# Mutating a minibinder against an Odoribacter sigma-24 subunit

The target was an ECF-subfamily RNA polymerase sigma-24 subunit from Odoribacter, or possibly one domain of it.

Target sequence: MLLNNKRFELFFNTYYEPVYLFSLKYVREEPVAQDIAQNVFVRLYEKRENFYAIEKAKSFAYTTAHNLCLNHLRHSQIAQKYISQREEEEEQNCLHEITYQETLRLLSFAISQLPPQTREIIQLGLEGNNNTEIADLLHISVNTVKSMKKSAYRRLREILGKEYTLLILKLLGW

Starting minibinder, 74 residues: STPADREFARRNPALFAEFERLSKALRSTPKSDDARENEIYDQFHDLSVAVQDTGDPELIEAFKGSMANLQANL

The two are predicted to dock like this:
Amino acid sequence: MLLNNKRFELFFNTYYEPVYLFSLKYVREEPVAQDIAQNVFVRLYEKRENFYAIEKAKSFAYTTAHNLCLNHLRHSQIAQKYISQREEEEEQNCLHEITYQETLRLLSFAISQLPPQTREIIQLGLEGNNNTEIADLLHISVNTVKSMKKSAYRRLREILGKEYTLLILKLLGW
Amino acid sequence: STPADREFARRNPALFAEFERLSKALRSTPKSDDARENEIYDQFHDLSVAVQDTGDPELIEAFKGSMANLQANL
């Protein structure tokens, strides 16, 4: 057991705002993000006795938030489809654009959660530096840069969930 | 079948073959098999590194398009 009522309250106070901001960057609507974050923590509270490690509670919170965000976006695109009555290919392009913009926002938040050196490697890559240039700037080997990028990718996958993994690769260019 | 896939395949058939192999493996993996999915995602990362190492900006852009299309169809 790791979440009794006192430990749940501490967990809520620590992770409510990060989960809300995660949801907000995804759905771009404060009332929707508030509803999602509240729903996440209601579900986490209902299952609190099932969590034997803090990391499992964190994984549940972000996975649940991520799934609720995806459901919201899918419903929004369904409504847009009925209103616009556009061709199926145009609807697929619109879905891809919305997903890219939301994933970019989620990536920005997730990157801010990484350890300092890992975050620095990612930021240098986003500025257009290749692995050799990053290695030179940080005085480390190219193999170390590649290893740390792979570790960052796994951590970003844990934070954002496996459903965003392919988009993480696309947007970060790794 | 998409424009990005066609450009990817045209510019580097070997890396595109690896992309298709991983895509097929991912689509055939049960959602409950987290360990297998994580292995496939690690291999997608290795593929991304290989694409970047070519230094070909148009191949990199095509790869990004193919990844986005795969994600949308999962």

All structures and outcomes described here were computed from predicted models of the interface, and none was measured.

In the starting model, binder helices 3 and 4 lay against the target's C-terminal region. This site offered positive charges at K146, K150, R154, R157 and K162, beside a more hydrophobic surface that included Y153, L166, L169 and W174. Each step mutated the best design so far, called the parent, and was judged against it.

## Step 1: P57→K

P57→K, in binder helix 4, was predicted to leave the stability of the complex about the same. Neither proline nor lysine kept up a contact with the target, so the added charge had no evident partner. The starting design remained the parent.

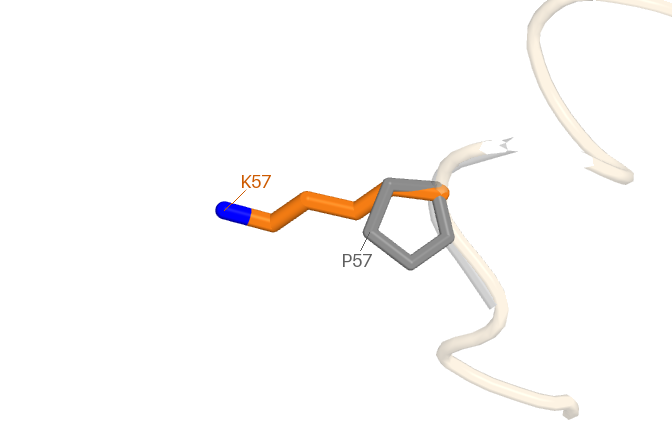
P57→K is shown with the old side chain in gray and the new in orange, while target residues, blue in other close-ups, are too distant to appear. Dashes in these pictures mark polar contacts in a single prediction; the text follows the consensus of the predictions, so the two can differ.

## Step 2: V49→A

V49→A, in helix 3, was expected neither to help nor to hurt. Alanine gave up valine's contact with target K146 but kept the hydrogen bond to target W174, which joined the two backbones and needed no particular side chain. The lost packing apparently mattered little, and the mutation was set aside.

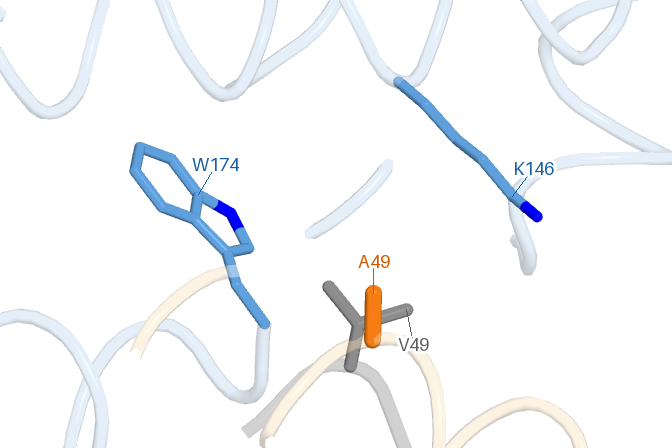
V49→A is shown with target K146 and W174.

## Step 3: D53→Q

D53→Q, in helix 3, was predicted to destabilize the complex. Aspartate had formed a salt bridge with target K146, which neutral glutamine cannot do. Losing that attraction was a plausible cause, but the variant could not be placed reliably on the target, leaving its contacts unknown. D53 stayed.

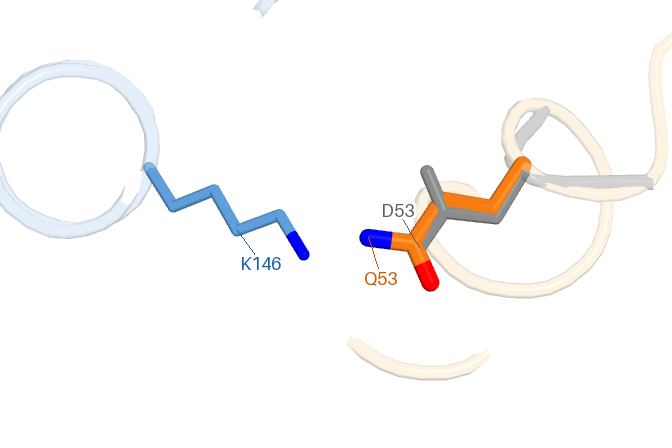
D53→Q is overlaid on the parent's pose beside target K146.

## Step 4: K31→N, D42→K and Q71→R

Together, K31→N in a loop, D42→K in helix 3 and Q71→R in helix 4 were expected to hurt binding. In the parent, K31 had no lasting contact, while D42 lay against target K150 and formed salt bridges with R154 and R157. Binder Q71 hydrogen-bonded to the backbone of target E163 and touched L166 and L167.

The variant's position on the target was too uncertain to interpret. Reversing a charge amid basic residues made D42→K a natural suspect, although its effect was not isolated. All three mutations were dropped.

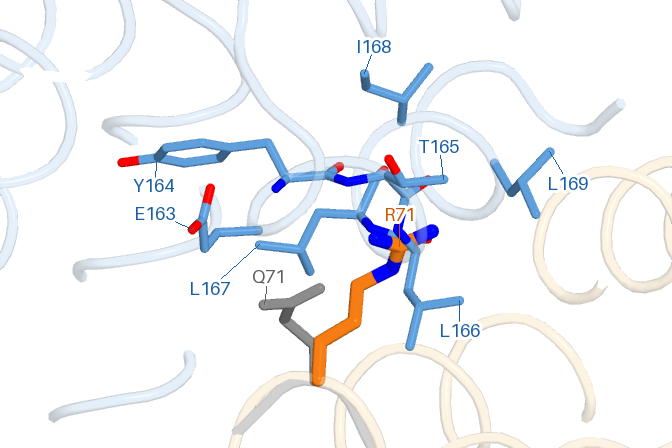
Q71→R is overlaid on the parent's pose near target residues E163 through L169.

## Step 5: H45→Y

H45→Y, in helix 3, was predicted to stabilize the complex greatly. Histidine had rested against target K150, Y153, L169 and W174, and tyrosine kept all of these but W174. The binder also shifted: its F63 and K64 reached target W174, and its S48 exchanged a hydrogen bond to that residue's backbone for one to the side chain. Binder Y41 and D42 lost their packing against target L166 and K150, respectively.

The larger ring may have better suited a surface built from aromatic, leucine and lysine carbons, though the gain could also have come from the rearrangement. This variant became the parent.

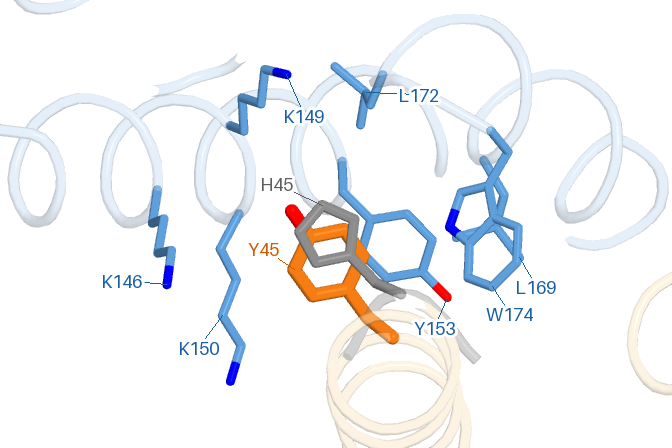
H45→Y is shown among target residues including K150, Y153, L169 and W174.

## Step 6: S48→V

S48→V, in helix 3, was expected to hurt. Serine had touched target L169 and W174 and hydrogen-bonded to the latter. Valine kept both neighbours and added target G173, but had no hydroxyl for the bond. Among other adjustments, binder E37 and Y41 lost their packing against target K162. The extra nonpolar contact seemingly did not repay these losses, and S48 was retained.

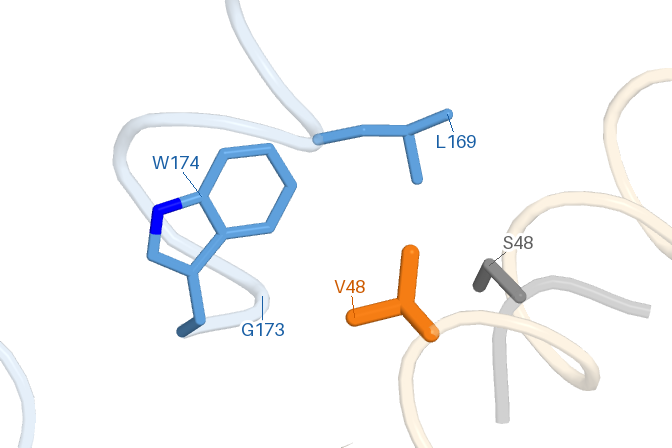
S48→V is shown with target L169, G173 and W174.

## Step 7: K64→Y

For K64→Y, in helix 4, the prediction was a large stabilization of the complex. Lysine had leaned on target W174, whereas tyrosine settled against target L166 and K170. Binder F63 moved from target W174 to L169, and binder S48 also let go of W174. Binder Q71 gained a hydrogen bond to the backbone of target L166, and binder D42 regained its contact with target K150.

An aromatic ring can cover both a leucine and the hydrocarbon stem of a lysine, which probably seated helix 4 better. Removing a positive charge near a basic surface may also have contributed. Y64 was carried forward with Y45.

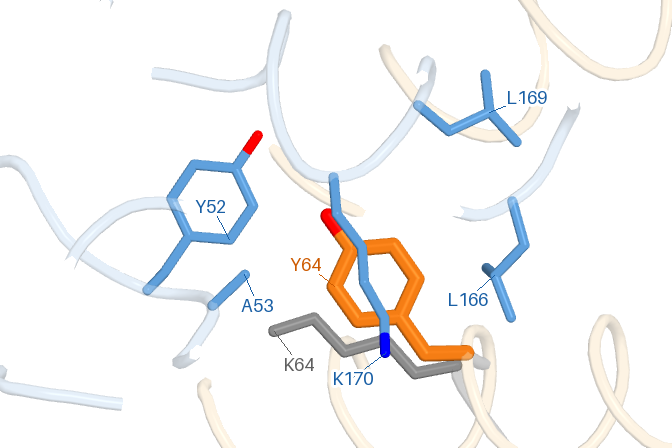
K64→Y is shown in the new pose with target residues including L166, L169 and K170.

## Step 8: F44→L, V49→M and G65→A

The combination of F44→L and V49→M in helix 3 with G65→A in helix 4 was expected to help. Positions 44 and 65 had no persistent target contact before or after. V49 had none in this parent either, and methionine only grazed target K149 and L172. Binder Y45 additionally reached target K149.

These small contact changes did not clearly explain the gain. Alanine generally favors a helix more than glycine does, but no single mutation could be credited. All three entered the parent.

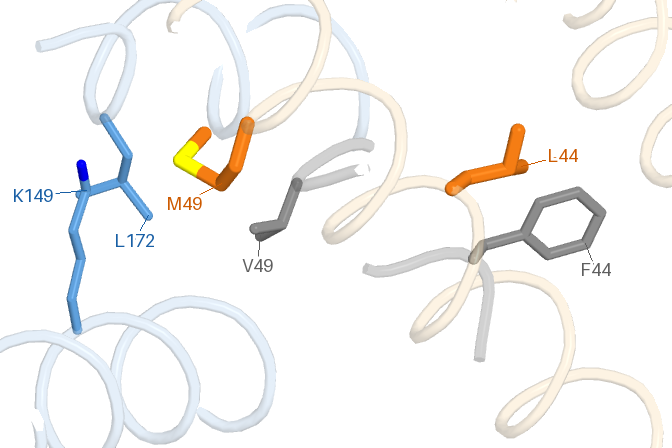
V49→M and F44→L are shown with target K149 and L172.

## Step 9: E61→M

E61→M, in helix 4, made no appreciable difference to predicted stability. Glutamate had touched target L10, while methionine found no regular partner. That contact appeared dispensable, but with nothing gained the parent kept E61.

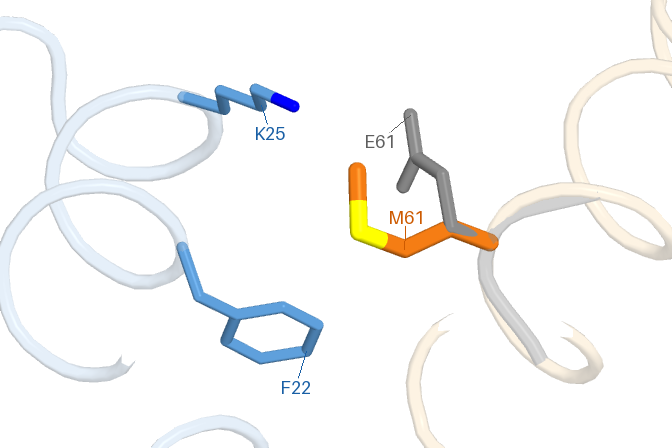
E61→M is shown in the new pose with target F22 and K25.

## Step 10: Y64→D

Y64→D, in helix 4, was predicted to destabilize the complex. Aspartate still touched target L166 and K170 and even formed a salt bridge with K170. Binder M67 gained contact with target T165 and L166, while binder Y45 lost target K149.

A new salt bridge did not guarantee a better design. Tyrosine's broad face probably covered this patch better than a short carboxylate, which is costly to withdraw from water beside a leucine. Y64 stayed.

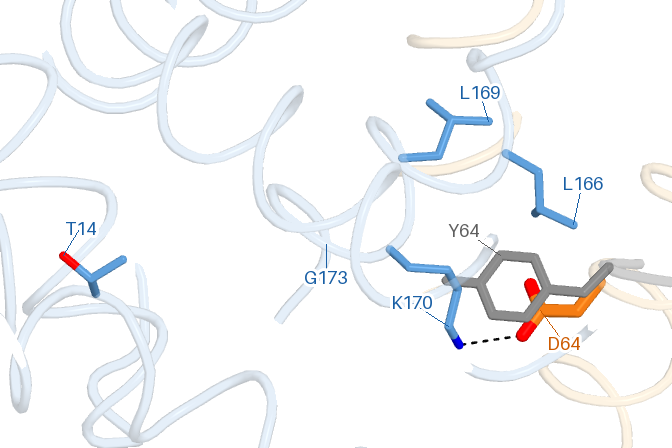
Y64→D is shown with target residues including L166, L169 and K170.

## Step 11: E37→S, Y41→W and Y64→K

E37→S and Y41→W in helix 3, joined by Y64→K in helix 4, were expected to hurt severely. Serine lost glutamate's salt bridge to target K162 and scarcely reached it. Tryptophan preserved tyrosine's backbone hydrogen bond to target Y153 and its contacts with R157 and T165, but lost K162. Lysine at binder position 64 left target L166 and K170 for W174.

Undoing the mutation from step 7 probably explained some of the loss, and the looser hold on target K162 may have added to it. A restored salt bridge between binder D53 and target K146 did not compensate. The parent was unchanged.

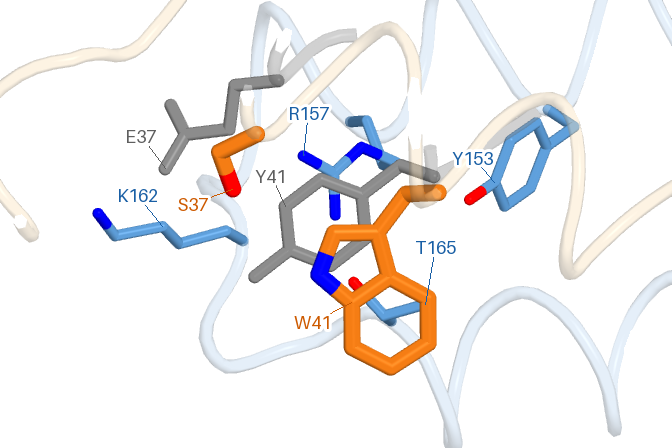
Y41→W and E37→S are shown with target Y153, R157, K162 and T165.

## Step 12: E58→R

E58→R, in helix 4, was predicted to be roughly neutral. Neither side chain engaged the target consistently, which likely explained why even a charge reversal was tolerated. It was not adopted.

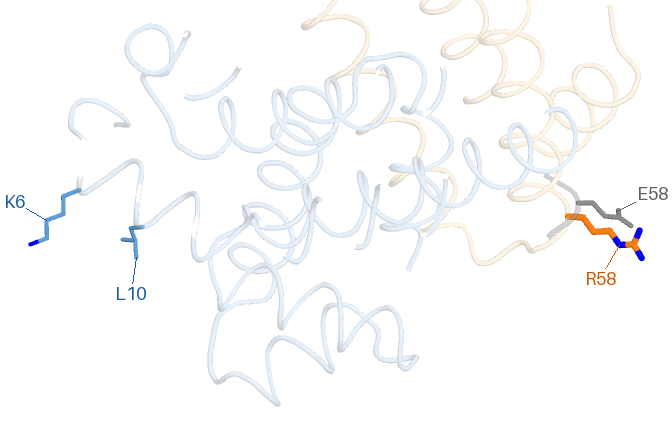
E58→R is shown with target K6 and L10.

## Step 13: D46→L

D46→L, in helix 3, was expected to hurt binding. Aspartate had formed a salt bridge with target K150, which leucine merely brushed. The mutation apparently surrendered a useful charge pair for almost no hydrophobic packing, so D46 remained.

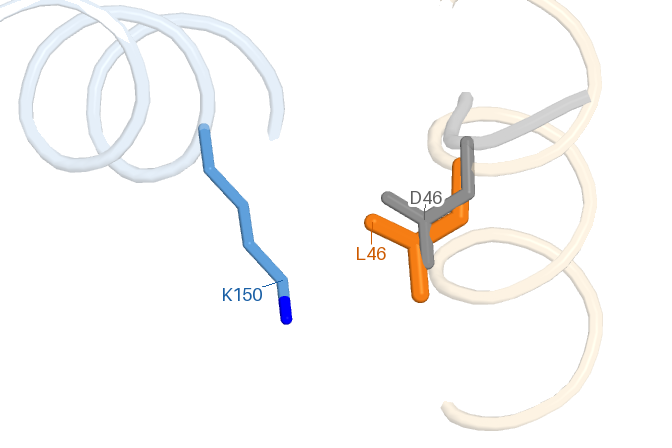
D46→L is shown beside target K150.

## Step 14: N38→Y, Y41→V and E61→H

N38→Y and Y41→V in helix 3, with E61→H in helix 4, were predicted to destabilize the complex sharply. At position 38, asparagine's hydrogen bond to target R157 gave way to packing and a backbone hydrogen bond with the same residue. Valine at 41 touched target Y153 and T165 but lost the hydrogen bond to Y153 and the contacts with R157 and K162. Position 61 moved from target L10 to R7.

The binder shifted, and despite some new polar contacts, its S48 and F63 left target L169 and its Y64 left target L166. Since position 61 had tolerated methionine, the helix 3 mutations seemed the likelier causes, though neither was tested alone. None was kept.

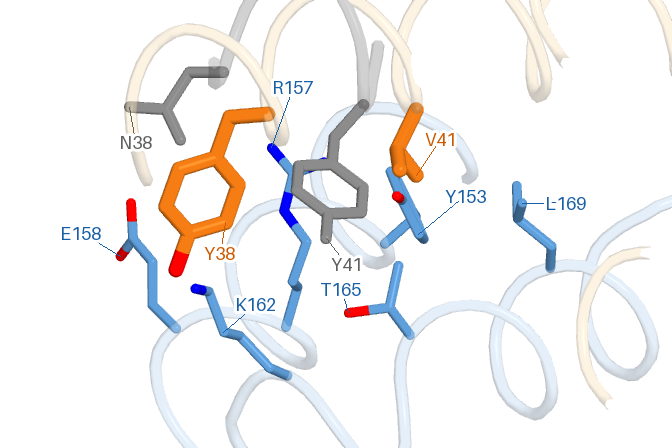
Y41→V and N38→Y are shown with target residues including Y153, R157, K162 and T165.

## Step 15: Q52→R

With Q52→R, in helix 3, binding was expected to stay much the same. Arginine maintained glutamine's contact with target G173 and added a hydrogen bond to its backbone. Such a bond near a chain end may gain little over bonding to water. The parent kept Q52.

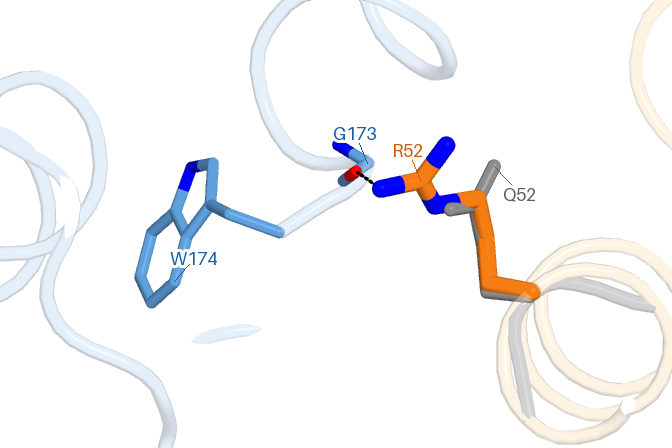
Q52→R is shown in the new pose with target G173 and W174.

## Step 16: E37→D, N38→D and Q52→R

E37→D, N38→D and Q52→R, all in helix 3, were together predicted neither to stabilize nor to destabilize the complex. The shorter acid at 37 preserved the salt bridge to target K162, and aspartate at 38 turned the hydrogen bond with target R157 into a salt bridge. Arginine behaved as in step 15, while binder Y45 lost target K149. These polar positions seemed to accept substitutes that kept the same partners. The parent stood.

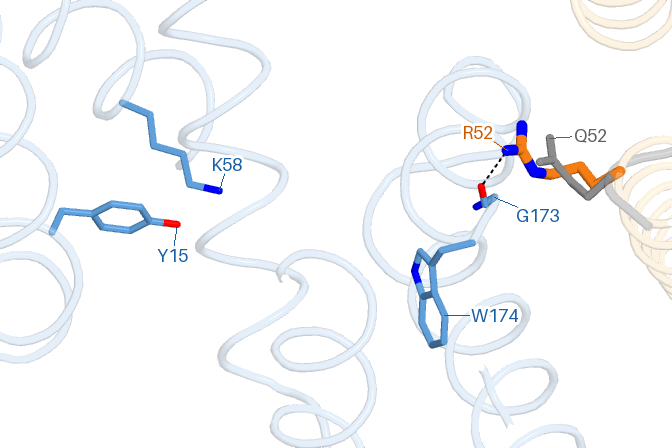
Q52→R is shown with target Y15, K58, G173 and W174.

## Step 17: Y45→M, D46→Y and Q52→M

Y45→M, D46→Y and Q52→M, all in helix 3, were expected to hurt greatly. Methionine at 45 kept target K150 and Y153 but traded K149 and L169 for W174. Tyrosine at 46 lay against target K150 without the former salt bridge, and methionine at 52 moved from target G173 to W174. Binder N38 also lost its hydrogen bond to target R157.

Steps 5 and 13 suggested that losing the ring at 45 and the acid at 46 could both be costly, but their shares could not be separated. The variant was discarded.

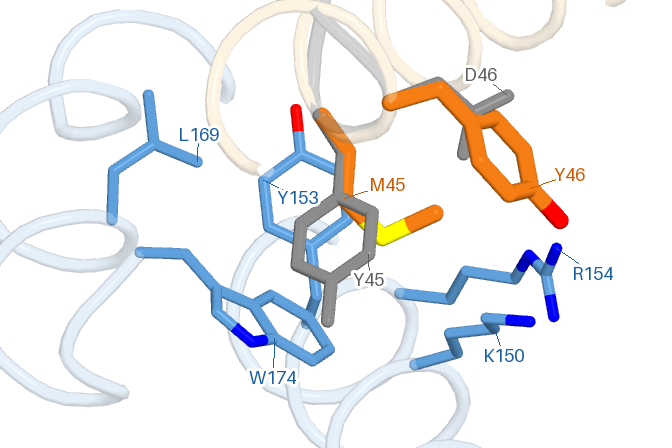
Y45→M and D46→Y are shown in the new pose with target K150, Y153, R154, L169 and W174.

## The final design

The best design was the parent from step 8, carrying F44→L, H45→Y, V49→M, K64→Y and G65→A. It was predicted to form a far more stable complex than the starting design, and its interface was modelled with confidence.

Final sequence: STPADREFARRNPALFAEFERLSKALRSTPKSDDARENEIYDQLYDLSMAVQDTGDPELIEAFYASMANLQANL

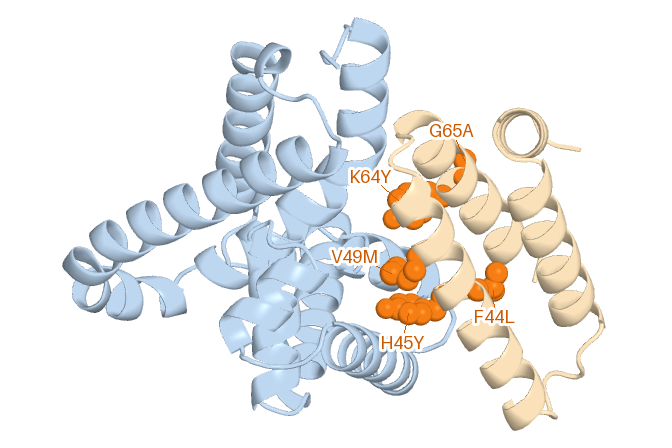
The whole final complex is shown with the target in pale blue, the binder in pale orange and the mutated side chains as orange spheres.

## What this target wants from a binder

The predictions favored tyrosine at binder position 45, against target K149, K150, Y153 and L169, and at position 64, against target L166 and K170. Each brought a large gain as a single mutation. Binder Y41, spanning target Y153, R157, K162 and T165, also looked important, although it was only replaced alongside other residues.

Around these rings, the models favored acids facing the target's basic residues: binder D46 with K150 and, on less direct evidence, binder D42 with R154 and an acid at 37 with K162. Small, polar serine was preferred to valine at binder position 48, while positions 52, 57, 58 and 61 tolerated the single substitutions tried.

The predictions argued against removing the paired acids, placing a charged residue at 64, or adopting the combinations that took the ring from 41 or 45. They favored aromatic packing bordered by complementary charge, and gave no reward for simply adding a hydrogen bond or salt bridge.